Minibinder design against a Barnesiella intestinihominis helix-turn-helix protein

The target is a helix-turn-helix domain-containing protein from Barnesiella intestinihominis.

Target sequence (possibly one domain of the protein): MTIEDLSKQVRKIREEKGLTQYNIWKQGMNFGTVNAIESGKNVNLNNFLKYCEIVGIDVTLEEKKQTDNTFNKYKNKRNMNNSNQQICIGKTTDSFEVLKKLCEEKAKSLLLTMDFSSEPTKSVSFWTSDFPELICIGNFFKEKEGNIHYDLDFSQSTL

Starting minibinder: SRLIDILEEAAKGMSEIDRRETLRIIRIIRRIIETGSEELYLKNRDPVAFAREQAGIYLREKAQ

Computed backbone of the complex, before any changes:
């Protein structure tokens, strides 16, 4: 549902109830706000909810319970066009030594496949998989001689 | 009156119920102007105030 669709629905309900924009204005809502709500413009949510209260519109949220893959659909789009990459590895219950080893092994693997054609450096953050705790920041470099190396900085860890 | 002219033009794009209300308000404003009645103006302060806001928004949107 878009904001345009929502604006059309609330306007239709108002009109079906026989309420004019003047009637809404008399309840204390500026005409500019009424017009913005009904034109699909970006408005303050409190104003939208006040409009609904004045008109007598119930606003409810419904959880999507089916196998709608909307979240999974967007999951990878961020990573496709982003020079900064996030890697989730290990768990907060693992020892820091285990997490360091996992990050080192993953960094070595990334180094073998990393593409520097568009950028001479890349930054990768390493996170635990169960909770969003930062393990380290990985910086990956291609030098003039063609040598590629990485550096893991654990100093900003949230663990 | 300039206010009436603006509102008449704005009314062309309105839904039926809002157009009827706007035309009712236009008739009130026209009578105030024709009679010069301060009493009639004071009795209808709310519809006149609404009409000014409505006209102001119409002009702003048309200029975009």
């Amino acid at each position: 549902m878009t904001i345009e669709d929502l604006s059309k629905q609330v306007r239709k309900i108002r009109e079906e109830k026989g309420l004019t924009q003047y009637n809404i204005w008399k309840q204390g809502m500026n005409f500019g706000t009424v017009n913005a709500i009904e034109s699909g413009k970006n408005v303050n949510l409190n104003n939208f909810l006040k409009y609904c209260e004045i008109v007598g519109i119930d606003v409810t949220l419904e959880e999507k319970k089916q196998t709608d893959n909307t979240f999974n659909k967007y999951k990878n789009k961020r990573n496709m066009n982003n020079s900064n990459q996030q890697i989730c590895i290990g768990k907060t219950t693992d020892s820091f030594e285990v997490l360091k080893k996992l990050c080192e092994e993953k960094a070595k693997s990334l180094l073998l496949t990393m593409d520097f054609s568009s950028e001479p450096t890349k930054s990768v953050s390493f996170w635990t998989s169960d909770f969003p705790e930062l393990i380290c920041i990985g910086n990956f470099f291609k030098e003039k001689e063609g040598n590629i190396h990485y550096d893991l900085d654990f100093s900003q860890s949230t663990l | 009156s300039r206010l009436i002219d603006i509102l008449e033009e704005a009314a062309k794009g309105m839904s039926e119920i809002d157009r009827r209300e706007t035309l009712r308000i236009i008739r009130i404003i026209r009578r105030i102007i024709e009679t010069g009645s301060e009493e009639l103006y004071l009795k209808n302060r709310d519809p006149v105030a609404f009409a000014r806001e409505q006209a102001g928004i119409y002009l702003r949107e048309k200029a975009q």

All structures here are computed, and each mutation's effect is judged from the predicted interface rather than measured.

Step 1 applies S15G/A49M/Q54L to the starting binder. S15, in a loop, hydrogen-bonds to target E15, while A49 and Q54 in helix 3 rest against target W25 and F31, respectively. The variant is superior by the score and becomes the baseline. G15 only grazes target R11 and E15, while M49 and L54 keep the same aromatic partners. Their nonpolar side chains probably suit those rings better than a short alanine and a polar glutamine, though no single mutation can be credited.

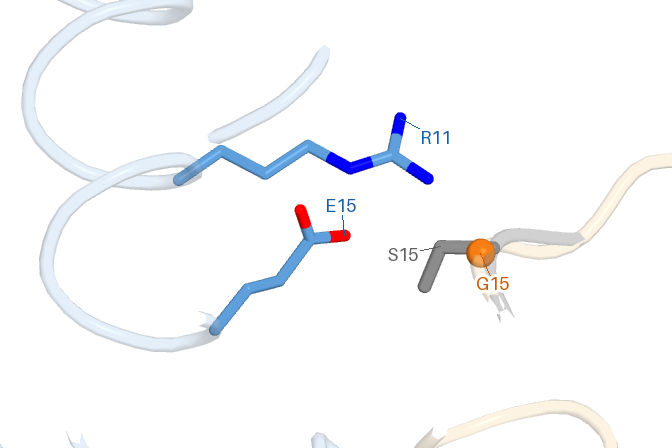
S15G beside target R11 and E15, with the old side chain in gray, the new one in orange and target residues in blue. Dashes in these pictures mark polar contacts in a single prediction; the description keeps to bonds found in a majority of the models.

Step 2 tries D18E/I25V/L54Y. D18, in helix 2, forms a salt bridge with target R14 and lies near the like-charged target E15; it also leans on target Q21 and hydrogen-bonds to its backbone. I25, in the same helix, touches target Y22, and L54 meets target F31. Predicted binding is much weaker, and the binder cannot be placed reliably. A longer acid may misalign the polar contacts, or tyrosine may crowd target F31.

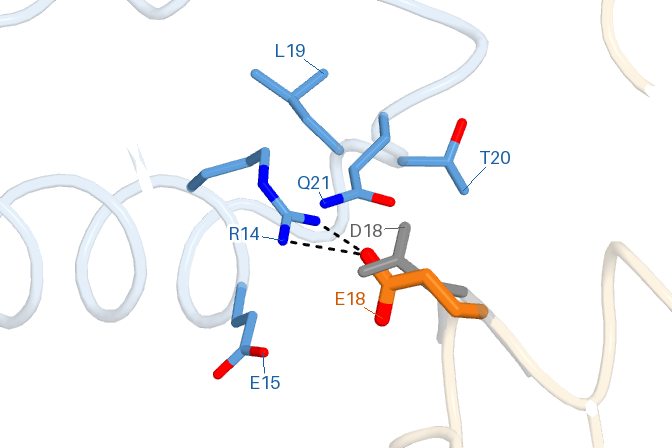
D18E with target R14, E15, L19, T20 and Q21.

Step 3 is G15V/F50L/I57M. G15 skims target R11 and E15. In helix 3, F50 sits among target Q21, Y22, W25 and F31, and I57 lies against target F31, G32 and N35. The combination underperforms badly in silico, with no dependable binding mode. Removing a ring from an aromatic cluster is a plausible cause, but the other mutations may contribute.

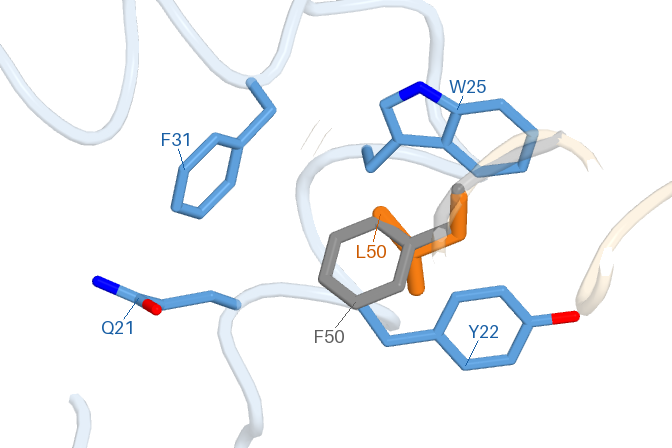
F50L, overlaid on the baseline pose, with target Q21, Y22, W25 and F31.

Step 4 makes F50L alone, replacing the ring that meets target Q21, Y22, W25 and F31. The predicted effect is strongly negative. The binder's position again becomes uncertain, so this mutation suffices for a loss like that in step 3. Leucine is hydrophobic too, which suggests that the site needs the size or flat aromatic face of phenylalanine.

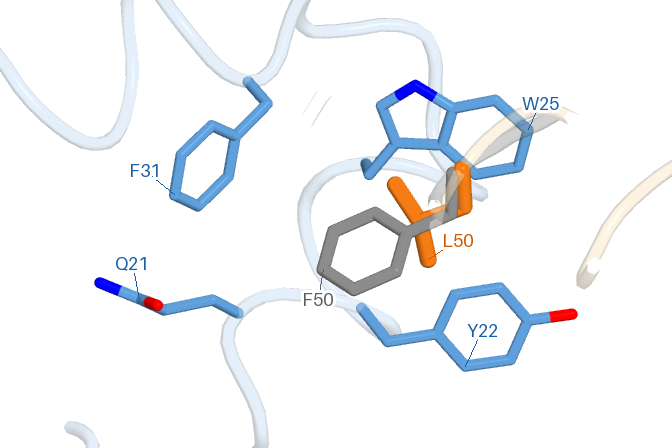
F50L among target Q21, Y22, W25 and F31, laid onto the baseline pose.

Step 5 tests R24I/F50L. R24, in helix 2, just brushes target Y22, which also borders binder F50. This pair is far inferior by the score and gives no trustworthy complex. Isoleucine at 24 evidently fails to make up for the missing ring, although its own effect is unknown.

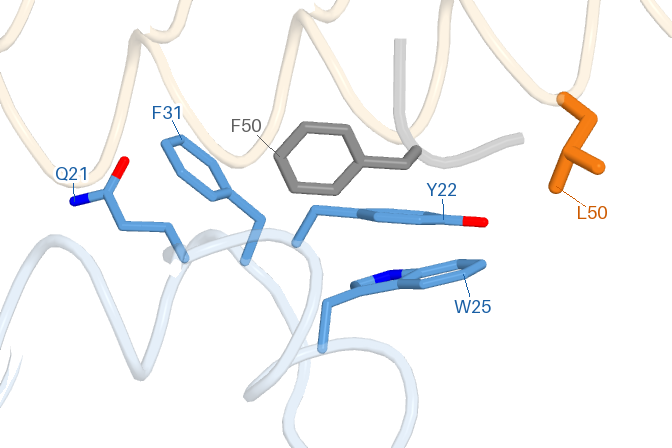
F50L superimposed on the baseline pose, next to target Q21, Y22, W25 and F31.

Step 6 introduces D18T/M49Y/L54M. D18 engages target R14 and Q21, M49 lies on target W25, and L54 on target F31. The set is predicted to be very harmful, and its contacts cannot be read with confidence. Threonine lacks the charge for a salt bridge, a likely cost that cannot be separated from the changes in helix 3.

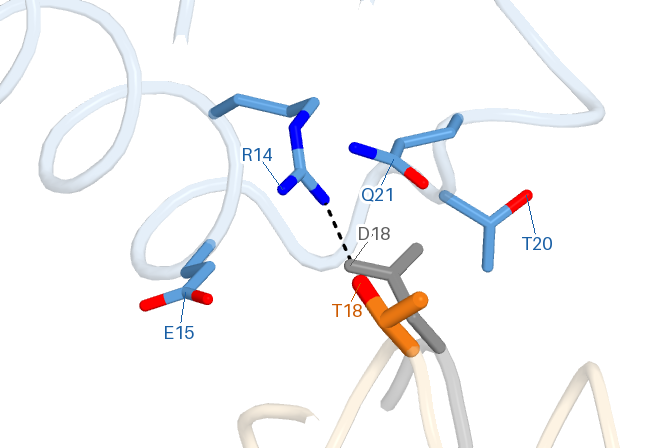
D18T with target R14, E15, T20 and Q21.

In step 7, I17A shortens a helix 2 side chain that lies across target E15, G18 and T20. Predicted binding is far weaker. A17 retains only a faint contact with target T20, and the binder shifts on the target. Isoleucine probably steadies the arrangement by covering the surface around target G18, where the lack of a side chain allows a close approach.

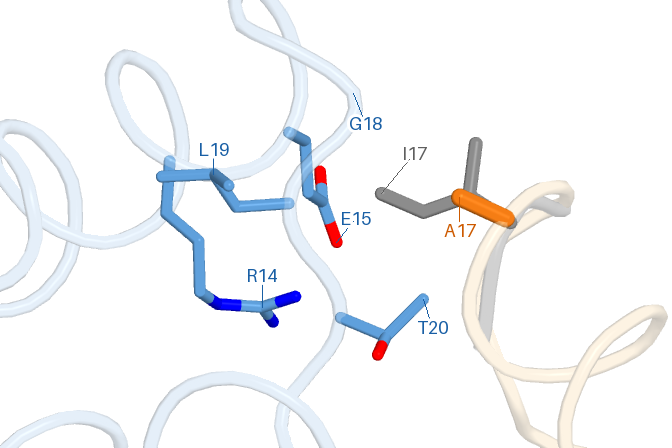
I17A with target R14, E15, G18, L19 and T20.

Step 8, D18N, swaps an amide for the carboxylate that pairs with target R14 and bonds to the backbone of target Q21. The variant underperforms by a wide margin in silico, and no reliable placement emerges. Because asparagine is nearly the same size as aspartate, the negative charge appears to matter, even with target E15 nearby.

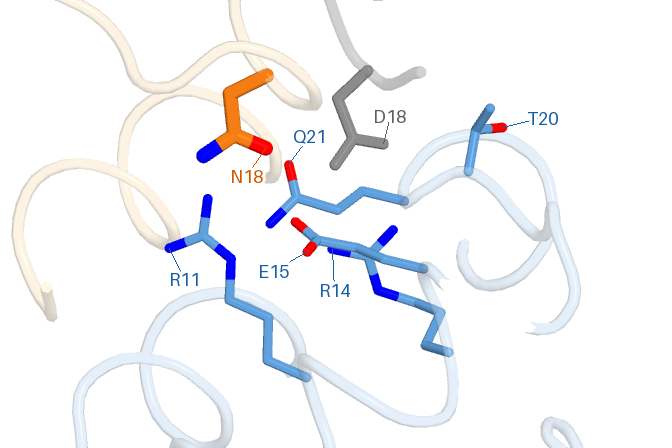
D18N, overlaid on the baseline pose, with target R11, R14, E15, T20 and Q21.

Step 9 makes D46V early in helix 3, where the aspartate rests against target W25. The mutation is predicted to be highly harmful. With no credible docking, the contacts cannot explain why. Aspartate often stabilizes the start of a helix, and it may also suit the positive charge of nearby target K26; valine would serve neither role.

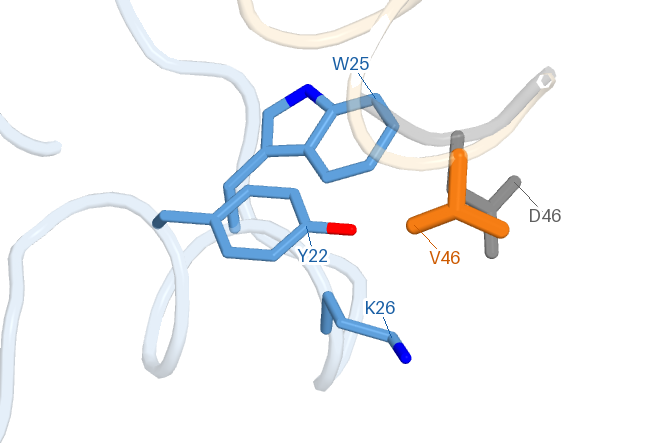
D46V, laid onto the baseline pose, with target Y22, W25 and K26.

Step 10 is D18L/E61R. D18 pairs with target R14, while E61, late in helix 3, forms a salt bridge with target K41 and a hydrogen bond with target N35. By the score the result is far inferior, and its binding geometry is unresolved. Neither salt bridge could survive, and arginine may repel target K41, but E61R is not tested separately.

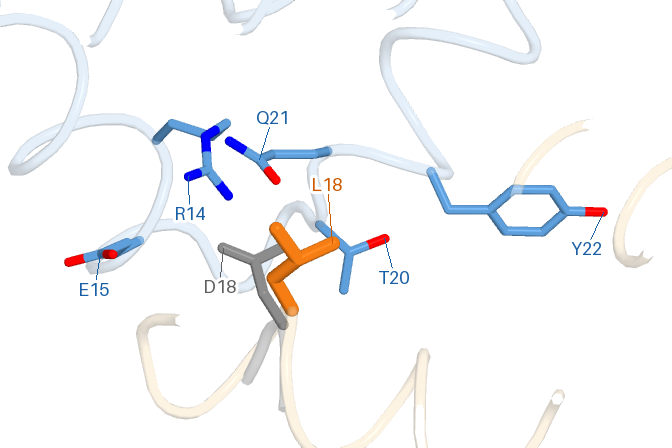
D18L on the baseline pose, with target R14, E15, T20, Q21 and Y22.

Step 11 combines R24E/D46E/I57M. R24 lightly touches target Y22, D46 meets target W25, and I57 covers target F31, G32 and N35. The predicted effect is large and negative, leaving the binder without a dependable position. The longer side chains at 46 and 57 may fit poorly, or the charge reversal at 24 may be responsible.

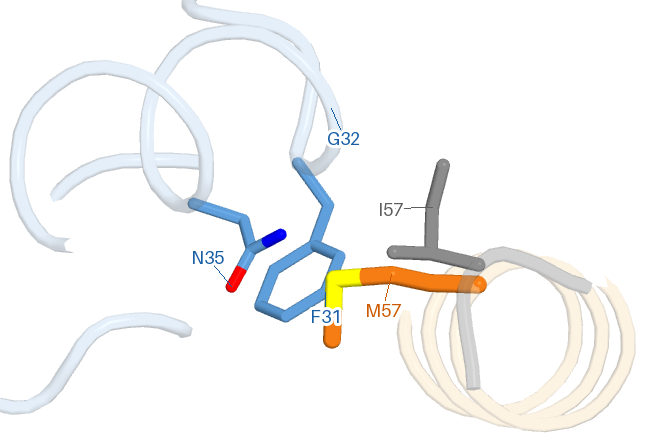
I57M, overlaid on the baseline pose, with target F31, G32 and N35.

Step 12 tries F50V at the position bordered by target Q21, Y22, W25 and F31. Binding is predicted to be much weaker, with no well-defined complex. Valine is smaller still than leucine, and both results fit the idea that this site needs a broad ring to fill it.

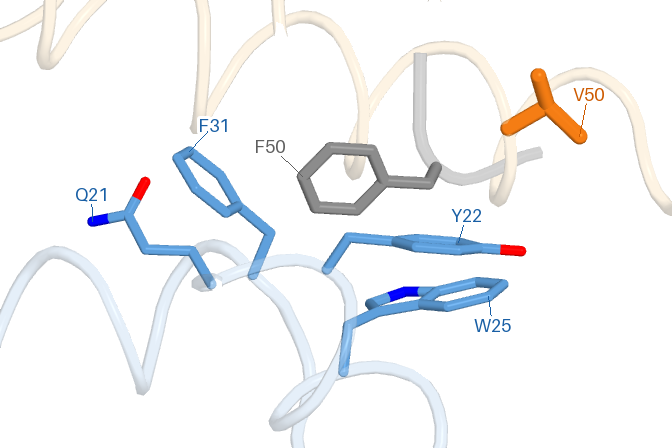
F50V, laid onto the baseline pose, with target Q21, Y22, W25 and F31.

Step 13 puts D18P/E21N into helix 2. D18 contacts target R14 and Q21, and E21 lies along target T20 and Y22. In silico the pair underperforms severely and cannot be docked with confidence. Proline removes the charge and may distort the helix, while the shorter asparagine may not reach as far across the target.

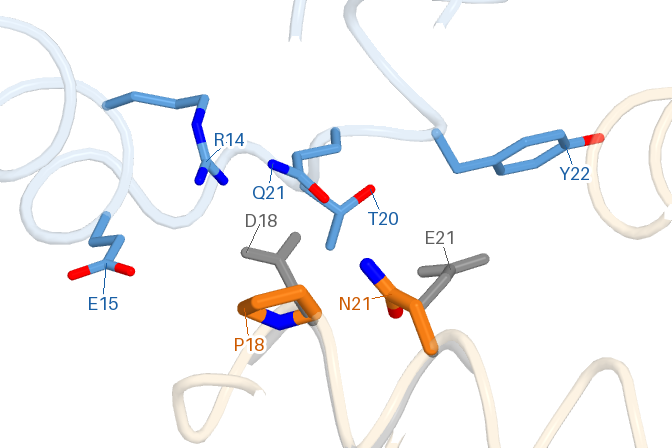
D18P/E21N on the baseline pose, with target R14, E15, T20, Q21 and Y22.

Step 14, I57V, takes one carbon from the side chain facing target F31, G32 and N35. Predicted binding is stronger, and the mutation joins those from step 1 in the baseline. V57 still touches target F31 and N35 but no longer G32. The smaller branched residue may sit more comfortably where the two helices come close.

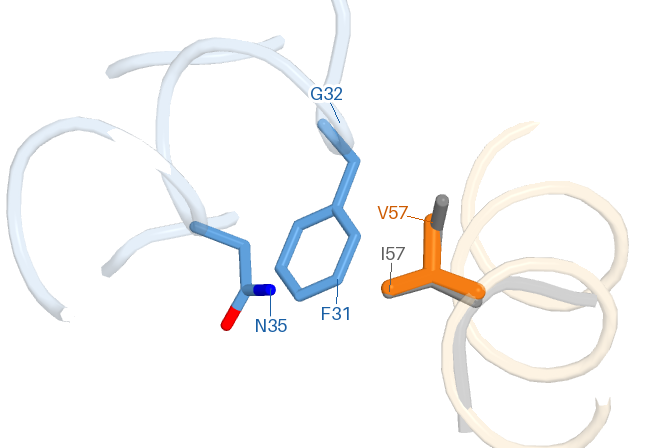
I57V with target F31, G32 and N35.

Step 15 makes G13S/E34D/S37D, in helix 1, helix 2 and a loop, respectively. None of the original residues touches the target consistently. The set is predicted to be harmless but brings no clear gain, so the baseline stays. The new residues also make no lasting contact, which fits the neutral result.

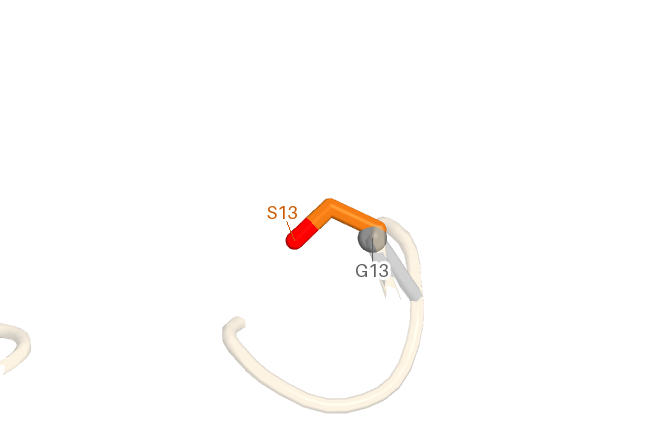
G13S, with no target residue near enough to draw.

Step 16 tests R2M/S37D, in helix 1 and the loop after helix 2, where neither residue has a persistent target partner. The variant outperforms the baseline in silico and replaces it. M2 and D37 make no steady contact either, so the contacts do not explain the gain. Both mutations make the binder more negative, which might suit the basic residues at the target site.

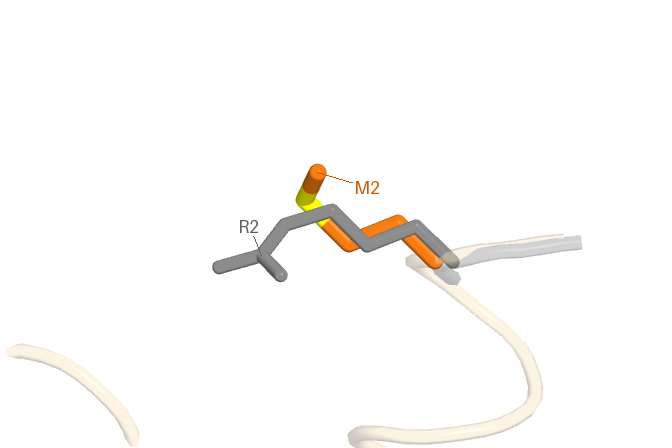
R2M, with no target residue within drawing range.

Step 17 applies I25V/D46G/E53Q. I25 touches target Y22. D46 rests on target W25 and, in this baseline, forms a salt bridge with target K26. E53, in helix 3, lies against target W25 and hydrogen-bonds to it and to the backbone of target F31. The predicted effect is strongly negative. V25 loses steady contact, G46 only grazes target Y22 and W25, and Q53 keeps the hydrogen bonds without the packing. Binder P47 also loses target Y22, and binder F50 loses target Q21. The whole patch seems to loosen, though the share of each mutation is unknown.

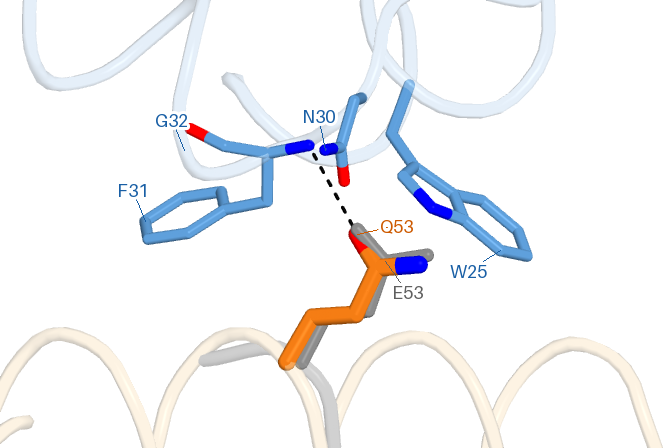
E53Q with target W25, N30, F31 and G32.

The best design is the baseline from step 16, which carries R2M/S15G/S37D/A49M/Q54L/I57V and is far superior to the start by the score, with a confidently predicted interface.

Final sequence: SMLIDILEEAAKGMGEIDRRETLRIIRIIRRIIETGDEELYLKNRDPVMFARELAGVYLREKAQ

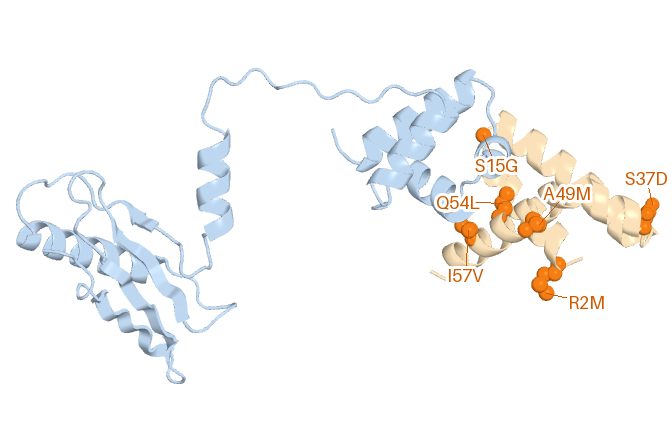
The final complex, with the target in pale blue, the binder in pale orange and side chains that differ from the start as orange spheres.

The predictions favor a binder that covers target Y22, W25 and F31 with nonpolar side chains and offers acids to the surrounding basic residues. The clearest preferences, each backed by a single mutation, are phenylalanine at binder position 50 in the aromatic cluster, aspartate at 18 facing target R14, isoleucine's bulk at 17 over target G18 and T20, and aspartate at 46 beside target W25 and K26. At 57, compact valine is preferred to isoleucine.

Support is less direct for binder M49 and L54 on the target's rings, for E21, I25 and P47 around target Y22, and for the polar contacts of E53 and E61, since it comes from combined mutations or contacts alone. The predictions argue against smaller aliphatic residues at 50, removing the charge at 18, alanine at 17 and valine at 46. Even glutamate at 18 or 46 deserves caution, as each appears only in a combination with much weaker predicted binding.